# A nanobody on the surface of shikimate kinase

Let's begin with the surface that this nanobody covered on its target, shikimate kinase from Lachnospiraceae. On one side, helices presented hydrophobic side chains among charged ones. On the other lay a proline-containing stretch that led through a loop into another helix.

The target sequence: MQIYLIGFMGTGKTSTGEALSKLTGRELFDTDDLIVSQERKSITEIFKESGEEGFREIETGVFKKLSEKQGNSIISCGGGAPLREKNVSYMKKNGTVVRLTATAETVYDRVKGDTLRPLLQAKDPLERIKTLMNQREEAYSAAADITVETDDKTPEEVAAIICESLTK

The starting nanobody: EVQLVESGGGLVQAGGSLRLFCAASGFTVRGVEIAWLRQAPGKRREWVALIFDDDTTSYADSVKDRFTISRDNAKNTVSLQMNSLKPEDTAIYFCARIFDQRYLLWGQGTQVTVSS

Folding the sequences together gives this model.
């Protein structure tokens, strides 16, 4: 049974995935890294050649392949992946979808040093984060089998909560 | 293949105005996030203006109240109206498409030179 980590940026998918990998011995994969490895092209190159639709089809193909494996990996999913119902269908075929959440304030504090985040250029970055989170709420909520709040917790604490939830 | 192409750059006197255009091909500008950035000689590329998917806008402090970003869905363009131009606005101006909170598609840029 795969573990699929989903969540908005800054909810700690990467650090939680690493902690969960250490705790469980499961191998960790990032879907963007899998796309890059499969295509032997950067995300930027894929987007330029094939546009958004091409990227989304490649991403869905990655989830299809993952769904066909008998494994117990941890999959850190791109933020847009749960917005396509087909991707979620593949995740649930052979895994549990774990949603990580955080308050908008926590997200802001975690991402504010990352100059690659256009949302920080908004007039009110905190309000922009809230808006983006609200836009995705329905899709993330529908996709999740379990939800874990990450505010004021270490990645190790979050990983332990995930393990406890998976055993019941 | 998808593309962004900037146009409308040129030489203008301080205090003058100029309008830049960002034309998209291979995708529509409706409902996507587009930014204008600029790079002066010897400096890092800096953000100038942003139009979000819901048409809300944001501006860097250095251009606030002088620059206006807007979307024209019929022409499939995003424009940057630049008023009260200053010599420090001299730069190559780029438009970029934002996808998943990253600048993933760039135009080649258009030169704006503001003379005193």
């Amino acid at each position: 049974m795969q573990i699929y980590l989903i969540g908005f940026m800054g909810t700690g998918k990467t650090s939680t995935g690493e902690a969960l990998s250490k705790l469980t011995g499961r191998e960790l994969f990032d879907t963007d890294d899998l796309i890059v490895s499969q295509e032997r092209k950067s995300i930027t190159e894929i987007f330029k050649e094939s546009g958004e639709e091409g990227f989304r089809e490649i991403e869905t193909g990655v989830f299809k392949k993952l769904s066909e494996k008998q494994g117990n990996s941890i999959i850190s999913c791109g933020g847009g992946a749960p917005l396509r119902e087909k991707n979620v269908s593949y995740m649930k075929k052979n895994g549990t979808v774990v949603r990580l959440t955080a308050t908008a304030e926590t997200v802001y504090d975690r991402v504010k040093g990352d100059t690659l985040r256009p949302l920080l250029q908004a007039k009110d970055p905190l309000e922009r984060i809230k808006t983006l989170m609200n836009q995705r709420e329905e899709a993330y909520s529908a996709a999740a089998d379990i939800t874990v709040e990450t505010d004021d917790k270490t990645p190790e604490e979050v990983a332990a909560i995930i393990c406890e939830s998976l055993t019941k | 293949e998808v593309q962004l192409v900037e146009s409308g750059g040129g030489l203008v006197q301080a205090g003058g105005s100029l309008r830049l255009f960002c034309a998209a091909s291979g995708f529509t500008v409706r409902g996507v996030e587009i930014a204008w950035l600029r790079q002066a000689p010897g400096k890092r590329r800096e953000w100038v203006a942003l139009i979000f998917d819901d048409d809300t806008t944001s501006y860097a402090d250095s251009v606030k109240d002088r620059f206006t970003i807007s979307r024209d869905n019929a022409k499939n363009t995003v424009s940057l109206q630049m008023n009260s131009l200053k010599p420090e606005d001299t730069a190559i101006y780029f438009c970029a498409r934002i996808f998943d909170q990253r600048y993933l598609l760039w135009g080649q840029g258009t030169q704006v030179t503001v003379s005193s």

Every structure and binding outcome here was computed, and none was measured. Numbering runs sequentially along each chain, without an antibody scheme. Each variant was made from the best design so far, which I'll call the current lead.

## L50T, F52Y and Y103W

In the binder's CDR2, L50T replaced a leucine that grazed target P118, and F52Y a ring resting on target A122 and R128. In CDR3, Y103W replaced another neighbour of P118. Grafting these onto the starting design improved its predicted grip, and this variant became the current lead.

Binder W103 lay against target P118 and Q121 and hydrogen-bonded to the L116 backbone. T50 grazed target Q121 and Y52 kept target R128, although binder D53 lost its salt bridge to that arginine. The indole's broad face and NH donor may have helped, but the mutations were not tested separately.

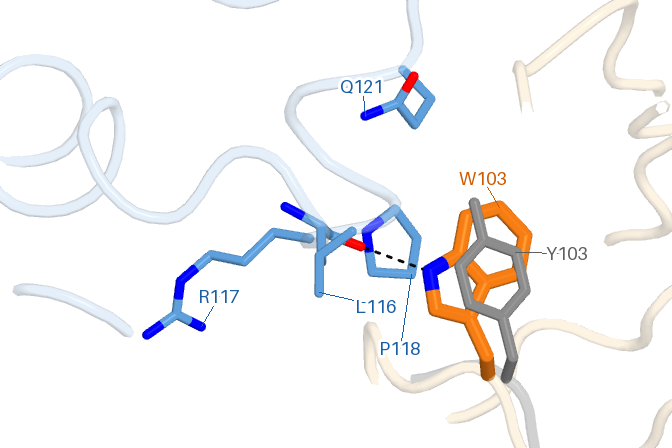
Y103W beside target L116, R117, P118 and Q121, with the old side chain gray, the new one orange and target residues blue. In every panel, a dashed line is a polar contact in that particular model; the text counts only contacts that most of the models share.

## D53Y and W103F

D53Y changed a CDR2 residue now without a steady partner, while W103F replaced the tryptophan bonded to target L116. The pair weakened predicted binding.

Binder Y53 gained a hydrogen bond to target Q135. F103 touched target L116, P118 and Q121, but its ring had no donor for the backbone bond, which may have outweighed that gain.

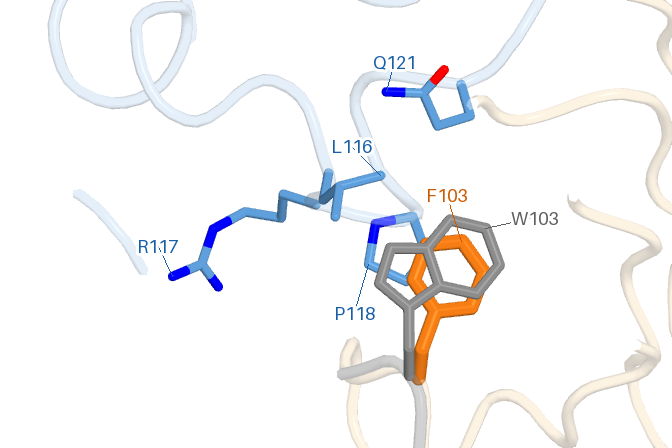
W103F beside target L116, P118 and Q121.

## L104I

L104I rearranged a CDR3 side chain lying on target I43 and F47. Against the current lead, the predicted advantage went to the variant by a wide margin, and it was carried forward.

Isoleucine touched the same residues, and binder R102 now also leaned on target I43. Branching nearer the backbone may have suited this hydrophobic patch, though the contacts hardly explained so large a gain.

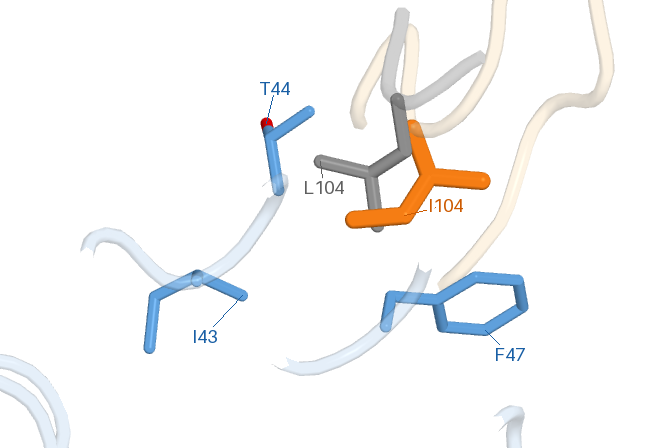
L104I beside target I43, T44 and F47.

## I98A and F99Y

Within CDR3, I98A shortened a contact with target P118, and F99Y added a hydroxyl to a ring nestled among target F47, E52, F55 and R56. Adding both to the current lead loosened its modelled grip.

A98 still reached the proline, but target R56 lost its contact with the ring and its salt bridge to binder D100. Either that disturbance or alanine's smaller surface could have been responsible.

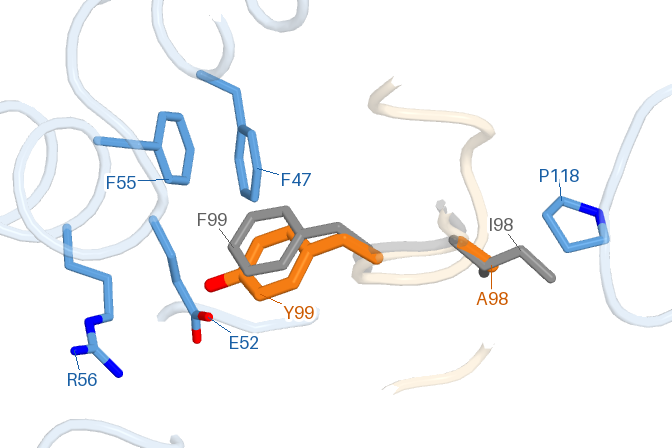
F99Y and I98A with target F47, E52, F55, R56 and P118.

## R97P

R97P replaced a CDR3 arginine that lay against target F47 and formed a salt bridge with target E52. This mutation greatly weakened predicted binding.

Proline made no lasting contact. Arginine probably mattered for both its charge and its long nonpolar stem, and proline may also have distorted the loop.

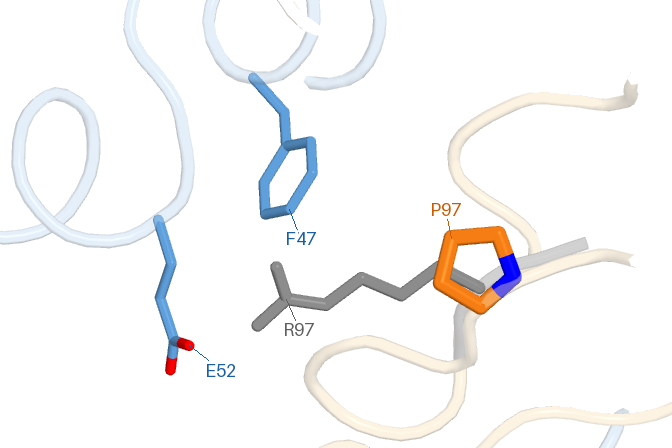
R97P beside target F47 and E52.

## R97A and R102P

R97A removed that same partner of target F47 and E52, while R102P removed a CDR3 arginine that paired with target D32 and touched I43. In predicted binding, the current lead came out far ahead.

The variant could not be placed reliably on the target. Losing positive charge opposite the acidic residues was a plausible cause, as was strain from proline.

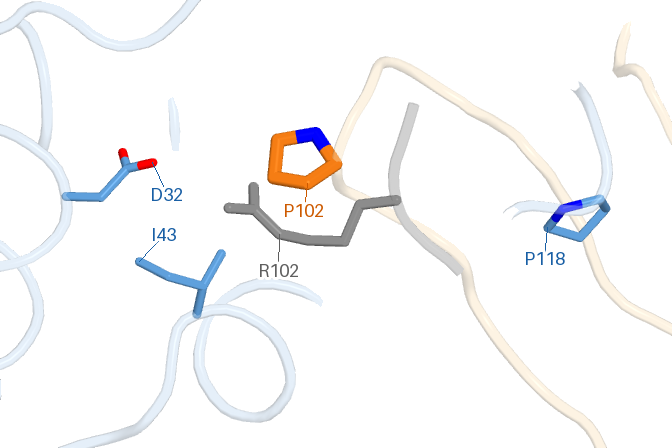
R102P with target D32, I43 and P118.

## R97S, R102K and W103L

R97S and R102K changed the arginines paired with target E52 and D32, and W103L removed the indole over target P118 and Q121. Putting these into the current lead sharply loosened its expected grip.

No trustworthy binding arrangement emerged, so I can't describe new contacts. Keeping a positive charge at binder position 102 was apparently not enough in this combination.

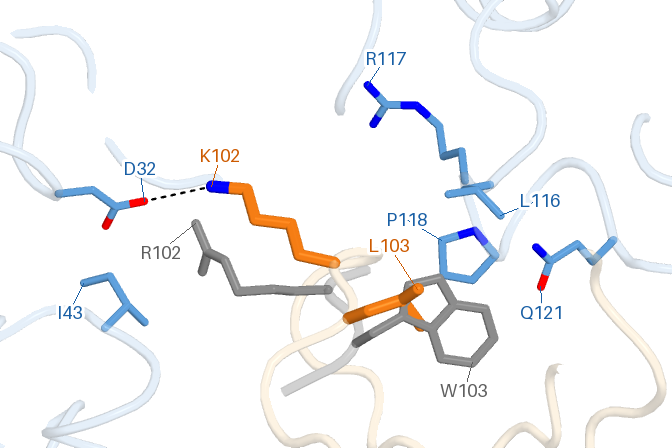
W103L and R102K with target D32, I43, L116, P118 and Q121.

## T50S

T50S took a methyl group from a CDR2 residue that only brushed target Q121. It left predicted binding about unchanged, and the current lead kept threonine.

Serine brushed the same glutamine, suggesting that the methyl contributed little.

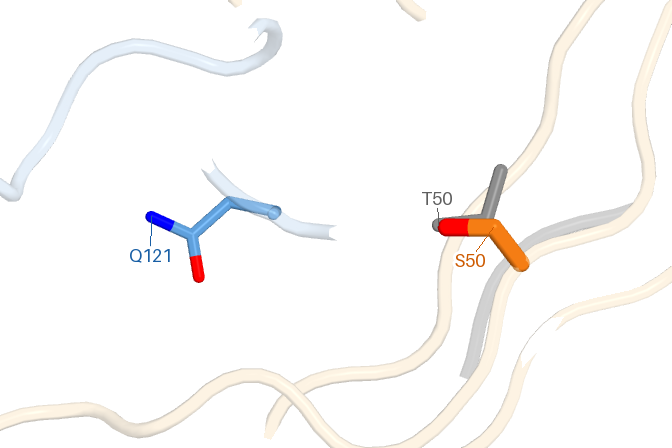
T50S beside target Q121.

## Y52E, S58W and R97F

In CDR2, Y52E replaced the ring on target R128, and S58W a serine bonded to the target's K123 backbone. R97F replaced the partner of target F47 and E52. The computed comparison strongly favored the current lead.

The new glutamate formed a salt bridge with target R128, and the tryptophan lay on target E127 and R128. Binder F97 still touched target F47 but could not pair with the target's E52. Perhaps the new contacts could not repay that loss, though any of these mutations might have hurt.

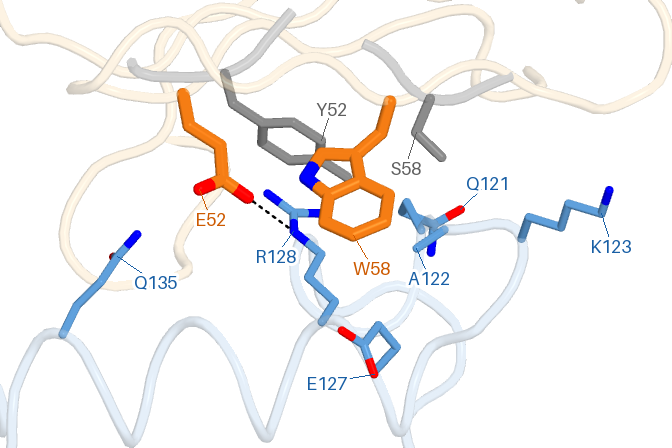
S58W and Y52E with target K123, E127 and R128.

## V32I, W103Y and I104A

V32I altered a CDR1 residue with no stable target contact. W103Y replaced the indole bonded to target L116, and I104A trimmed the side chain on target I43 and F47. Grafting them onto the current lead greatly loosened its predicted grip.

Binder I32 stayed uninvolved, Y103 hydrogen-bonded to target Q121 instead of L116, and A104 no longer reached target I43. Binder Q101 also let go of target L119. Poorer seating of CDR3 seemed a likely explanation.

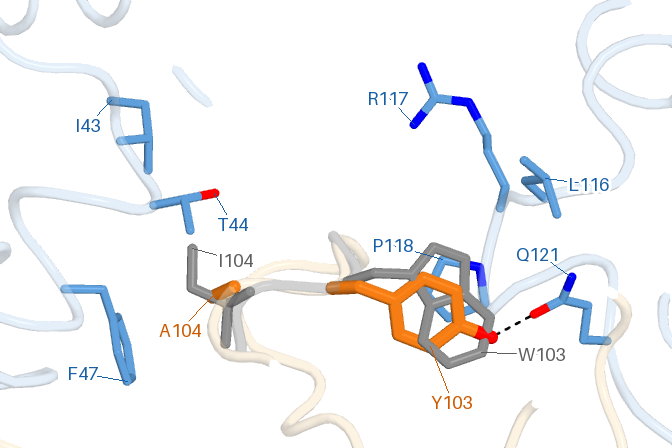
W103Y and I104A with target I43, F47, L116, P118 and Q121.

## Y59T, I98Q and F99Y

Y59T changed a CDR2 residue skimming target K123, I98Q the contact with target P118, and F99Y the ring among target F47, E52, F55 and R56. Together they weakened modelled binding.

Most contacts survived, and binder Y99 hydrogen-bonded to target R56. Yet binder D100 lost its salt bridge to R56, as in the earlier variant carrying F99Y. The hydroxyl may have disturbed that pairing, but it was never tested alone.

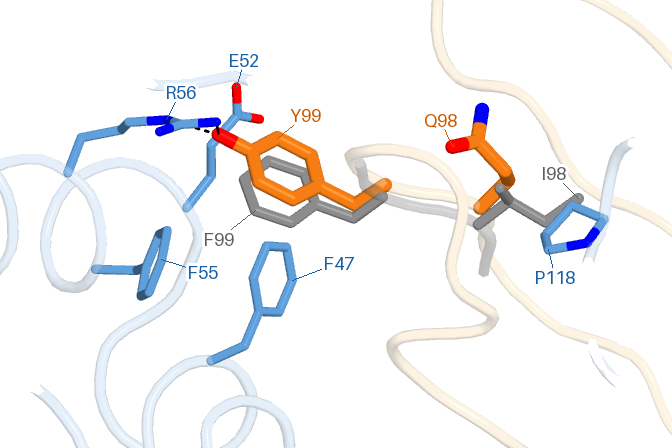
F99Y and I98Q with target F47, E52, F55, R56 and P118.

## S58T and R102N

S58T enlarged the serine bonded to target K123, and R102N replaced the arginine reaching target D32 and I43. Head to head, the predicted advantage stayed with the current lead.

Binder T58 kept the backbone bond and added contact with target A122, whereas N102 merely grazed target P118. The lost salt bridge looked the likelier cost, since asparagine is short and neutral.

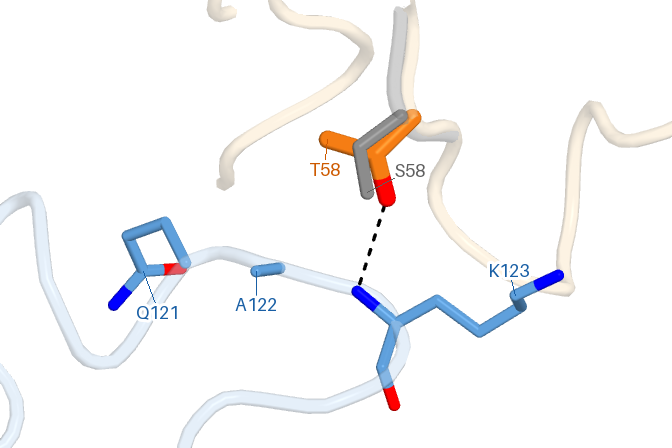
S58T beside target Q121, A122 and K123.

## E33Y, I98Y and Q101L

E33Y replaced the CDR1 glutamate paired with target R128, and I98Y enlarged the residue on target P118. Q101L replaced a CDR3 glutamine that touched target M9 and L119 and bonded to the latter's backbone. With these added, the current lead's computed grip became much looser.

Binder Y33 scarcely reached the arginine, Y98 stayed on the proline, and L101 kept only target M9. Hydrophobic bulk was probably a poor substitute for well-placed polar groups.

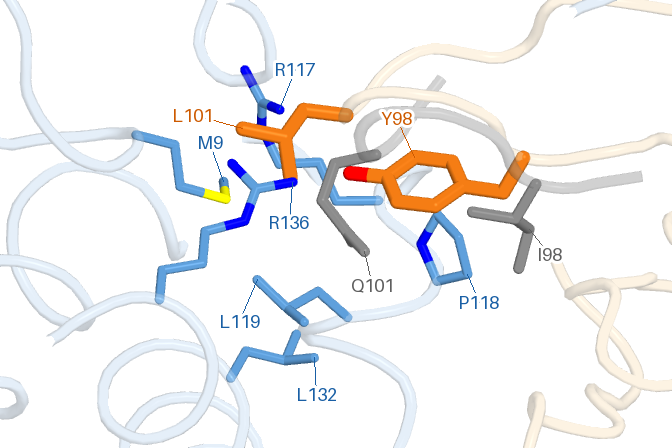
Q101L and I98Y with target M9, P118 and L119.

## I104F

I104F put an aromatic ring in place of the isoleucine on target I43 and F47. It was predicted to weaken binding severely.

The ring touched the same residues, but binder D100 lost its salt bridge to target R56, and binder Q101 lost its hold on target L119. The extra bulk may have shifted the rest of CDR3.

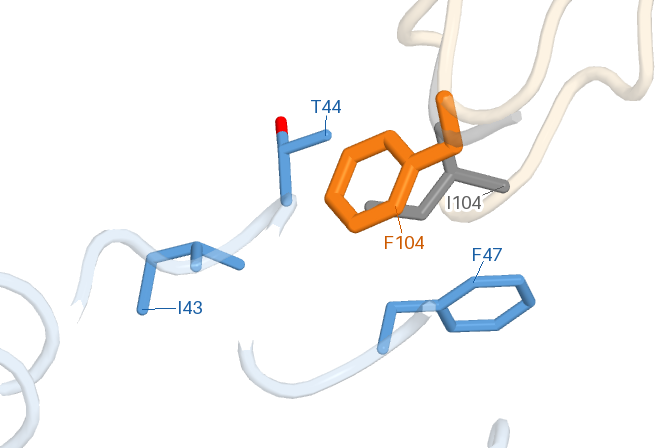
I104F beside target I43, T44 and F47.

## L105N

L105N swapped a CDR3 leucine resting on target K48 for a polar amide. Against this variant, the current lead held a large predicted advantage.

Asparagine only skimmed target F47 and K48. Binder R97 also slipped off target F47, binder R102 left target I43, and binder D100 lost target R56. The leucine may therefore have braced the whole loop.

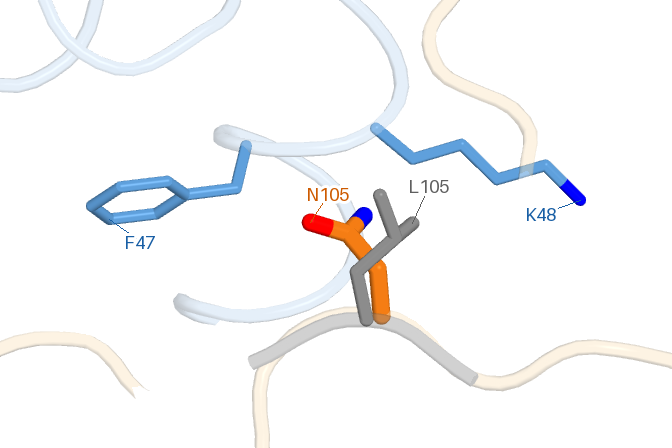
L105N beside target F47 and K48.

## S58M, R102K and L105Q

S58M, R102K and L105Q replaced the binder's partners of the target's K123 backbone, D32 and K48, respectively. Transferring them to the current lead drastically loosened its predicted grip.

The modelled placement was too uncertain to interpret. A polar residue at binder position 105 was one suspect, given L105N, but the other mutations could not be cleared.

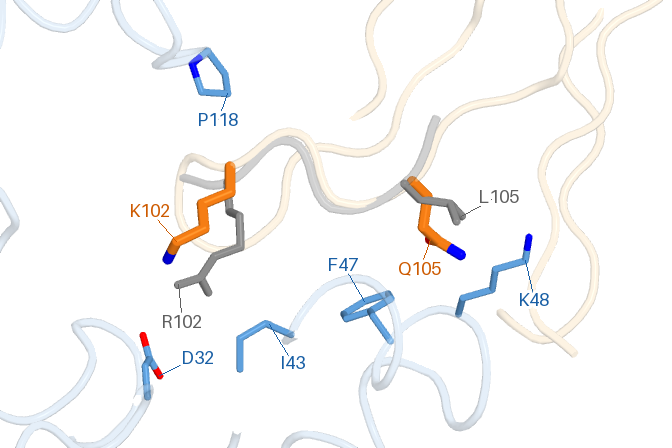
R102K and L105Q with target D32, I43, F47 and K48.

## R30S, V32I and I104A

R30S and V32I changed CDR1 residues with no consistent target contact, while I104A shortened the side chain on target I43 and F47. The combination greatly weakened expected binding.

The CDR1 positions still made no steady contact, and binder A104 again lost target I43. An underfilled hydrophobic patch was the simplest reading, although indirect effects from CDR1 remained possible.

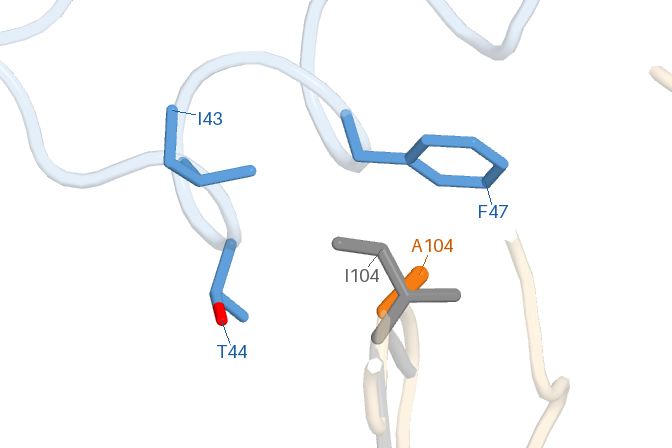
I104A beside target I43, T44 and F47.

## D53E and S58K

In CDR2, D53E lengthened an acidic side chain that lacked a steady partner, and S58K replaced the serine bonded to the target's K123 backbone. Against the current lead, the predicted advantage went to the variant, and both mutations were kept.

Binder E53 formed a salt bridge with target R128 and a hydrogen bond with Q135. Binder K58 traded the backbone bond for salt bridges with target D124 and E127. Longer side chains probably brought complementary charges within reach, though neither mutation could be credited alone.

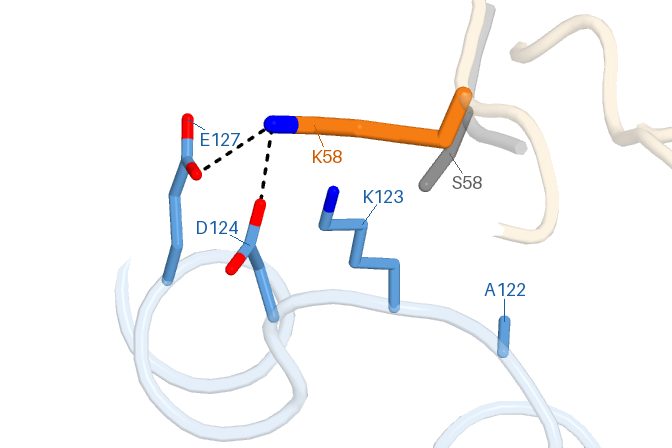
S58K beside target A122, K123, D124 and E127.

## L50T, F52Y, D53E, S58K, Y103W and L104I together

The best design overall carried these mutations. Its predicted binding was far better than that of the starting nanobody, and its interface was modelled with confidence.

The final sequence: EVQLVESGGGLVQAGGSLRLFCAASGFTVRGVEIAWLRQAPGKRREWVATIYEDDTTKYADSVKDRFTISRDNAKNTVSLQMNSLKPEDTAIYFCARIFDQRWILWGQGTQVTVSS

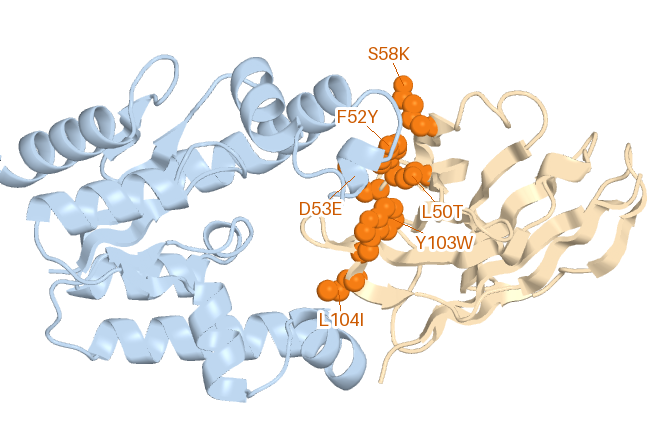
The final complex, with the target pale blue, the binder pale orange and side chains that differ from the start as orange spheres.

So what did this target want? Around target I43, F47 and K48, the predictions favored a closely fitted CDR3. Single mutations gave the clearest evidence: arginine at binder position 97 to meet target E52, isoleucine at 104, and leucine at 105, perhaps as a brace.

Combined mutations gave more tentative support to binder I98 and F99 for nonpolar contact, Q101 and W103 for hydrogen bonds to the target backbone, and R102 opposite target D32. The favored design matched charges elsewhere too, with binder E33 and E53 facing target R128, binder K58 facing target D124 and E127, and the never-mutated binder D100 facing target R56 and R136.

The predictions argued against giving up the CDR3 arginines, making position 105 polar, or trading away the backbone bonds of positions 101 and 103. At position 104, they favored isoleucine's particular shape over the smaller, larger and differently branched hydrophobic side chains tried there.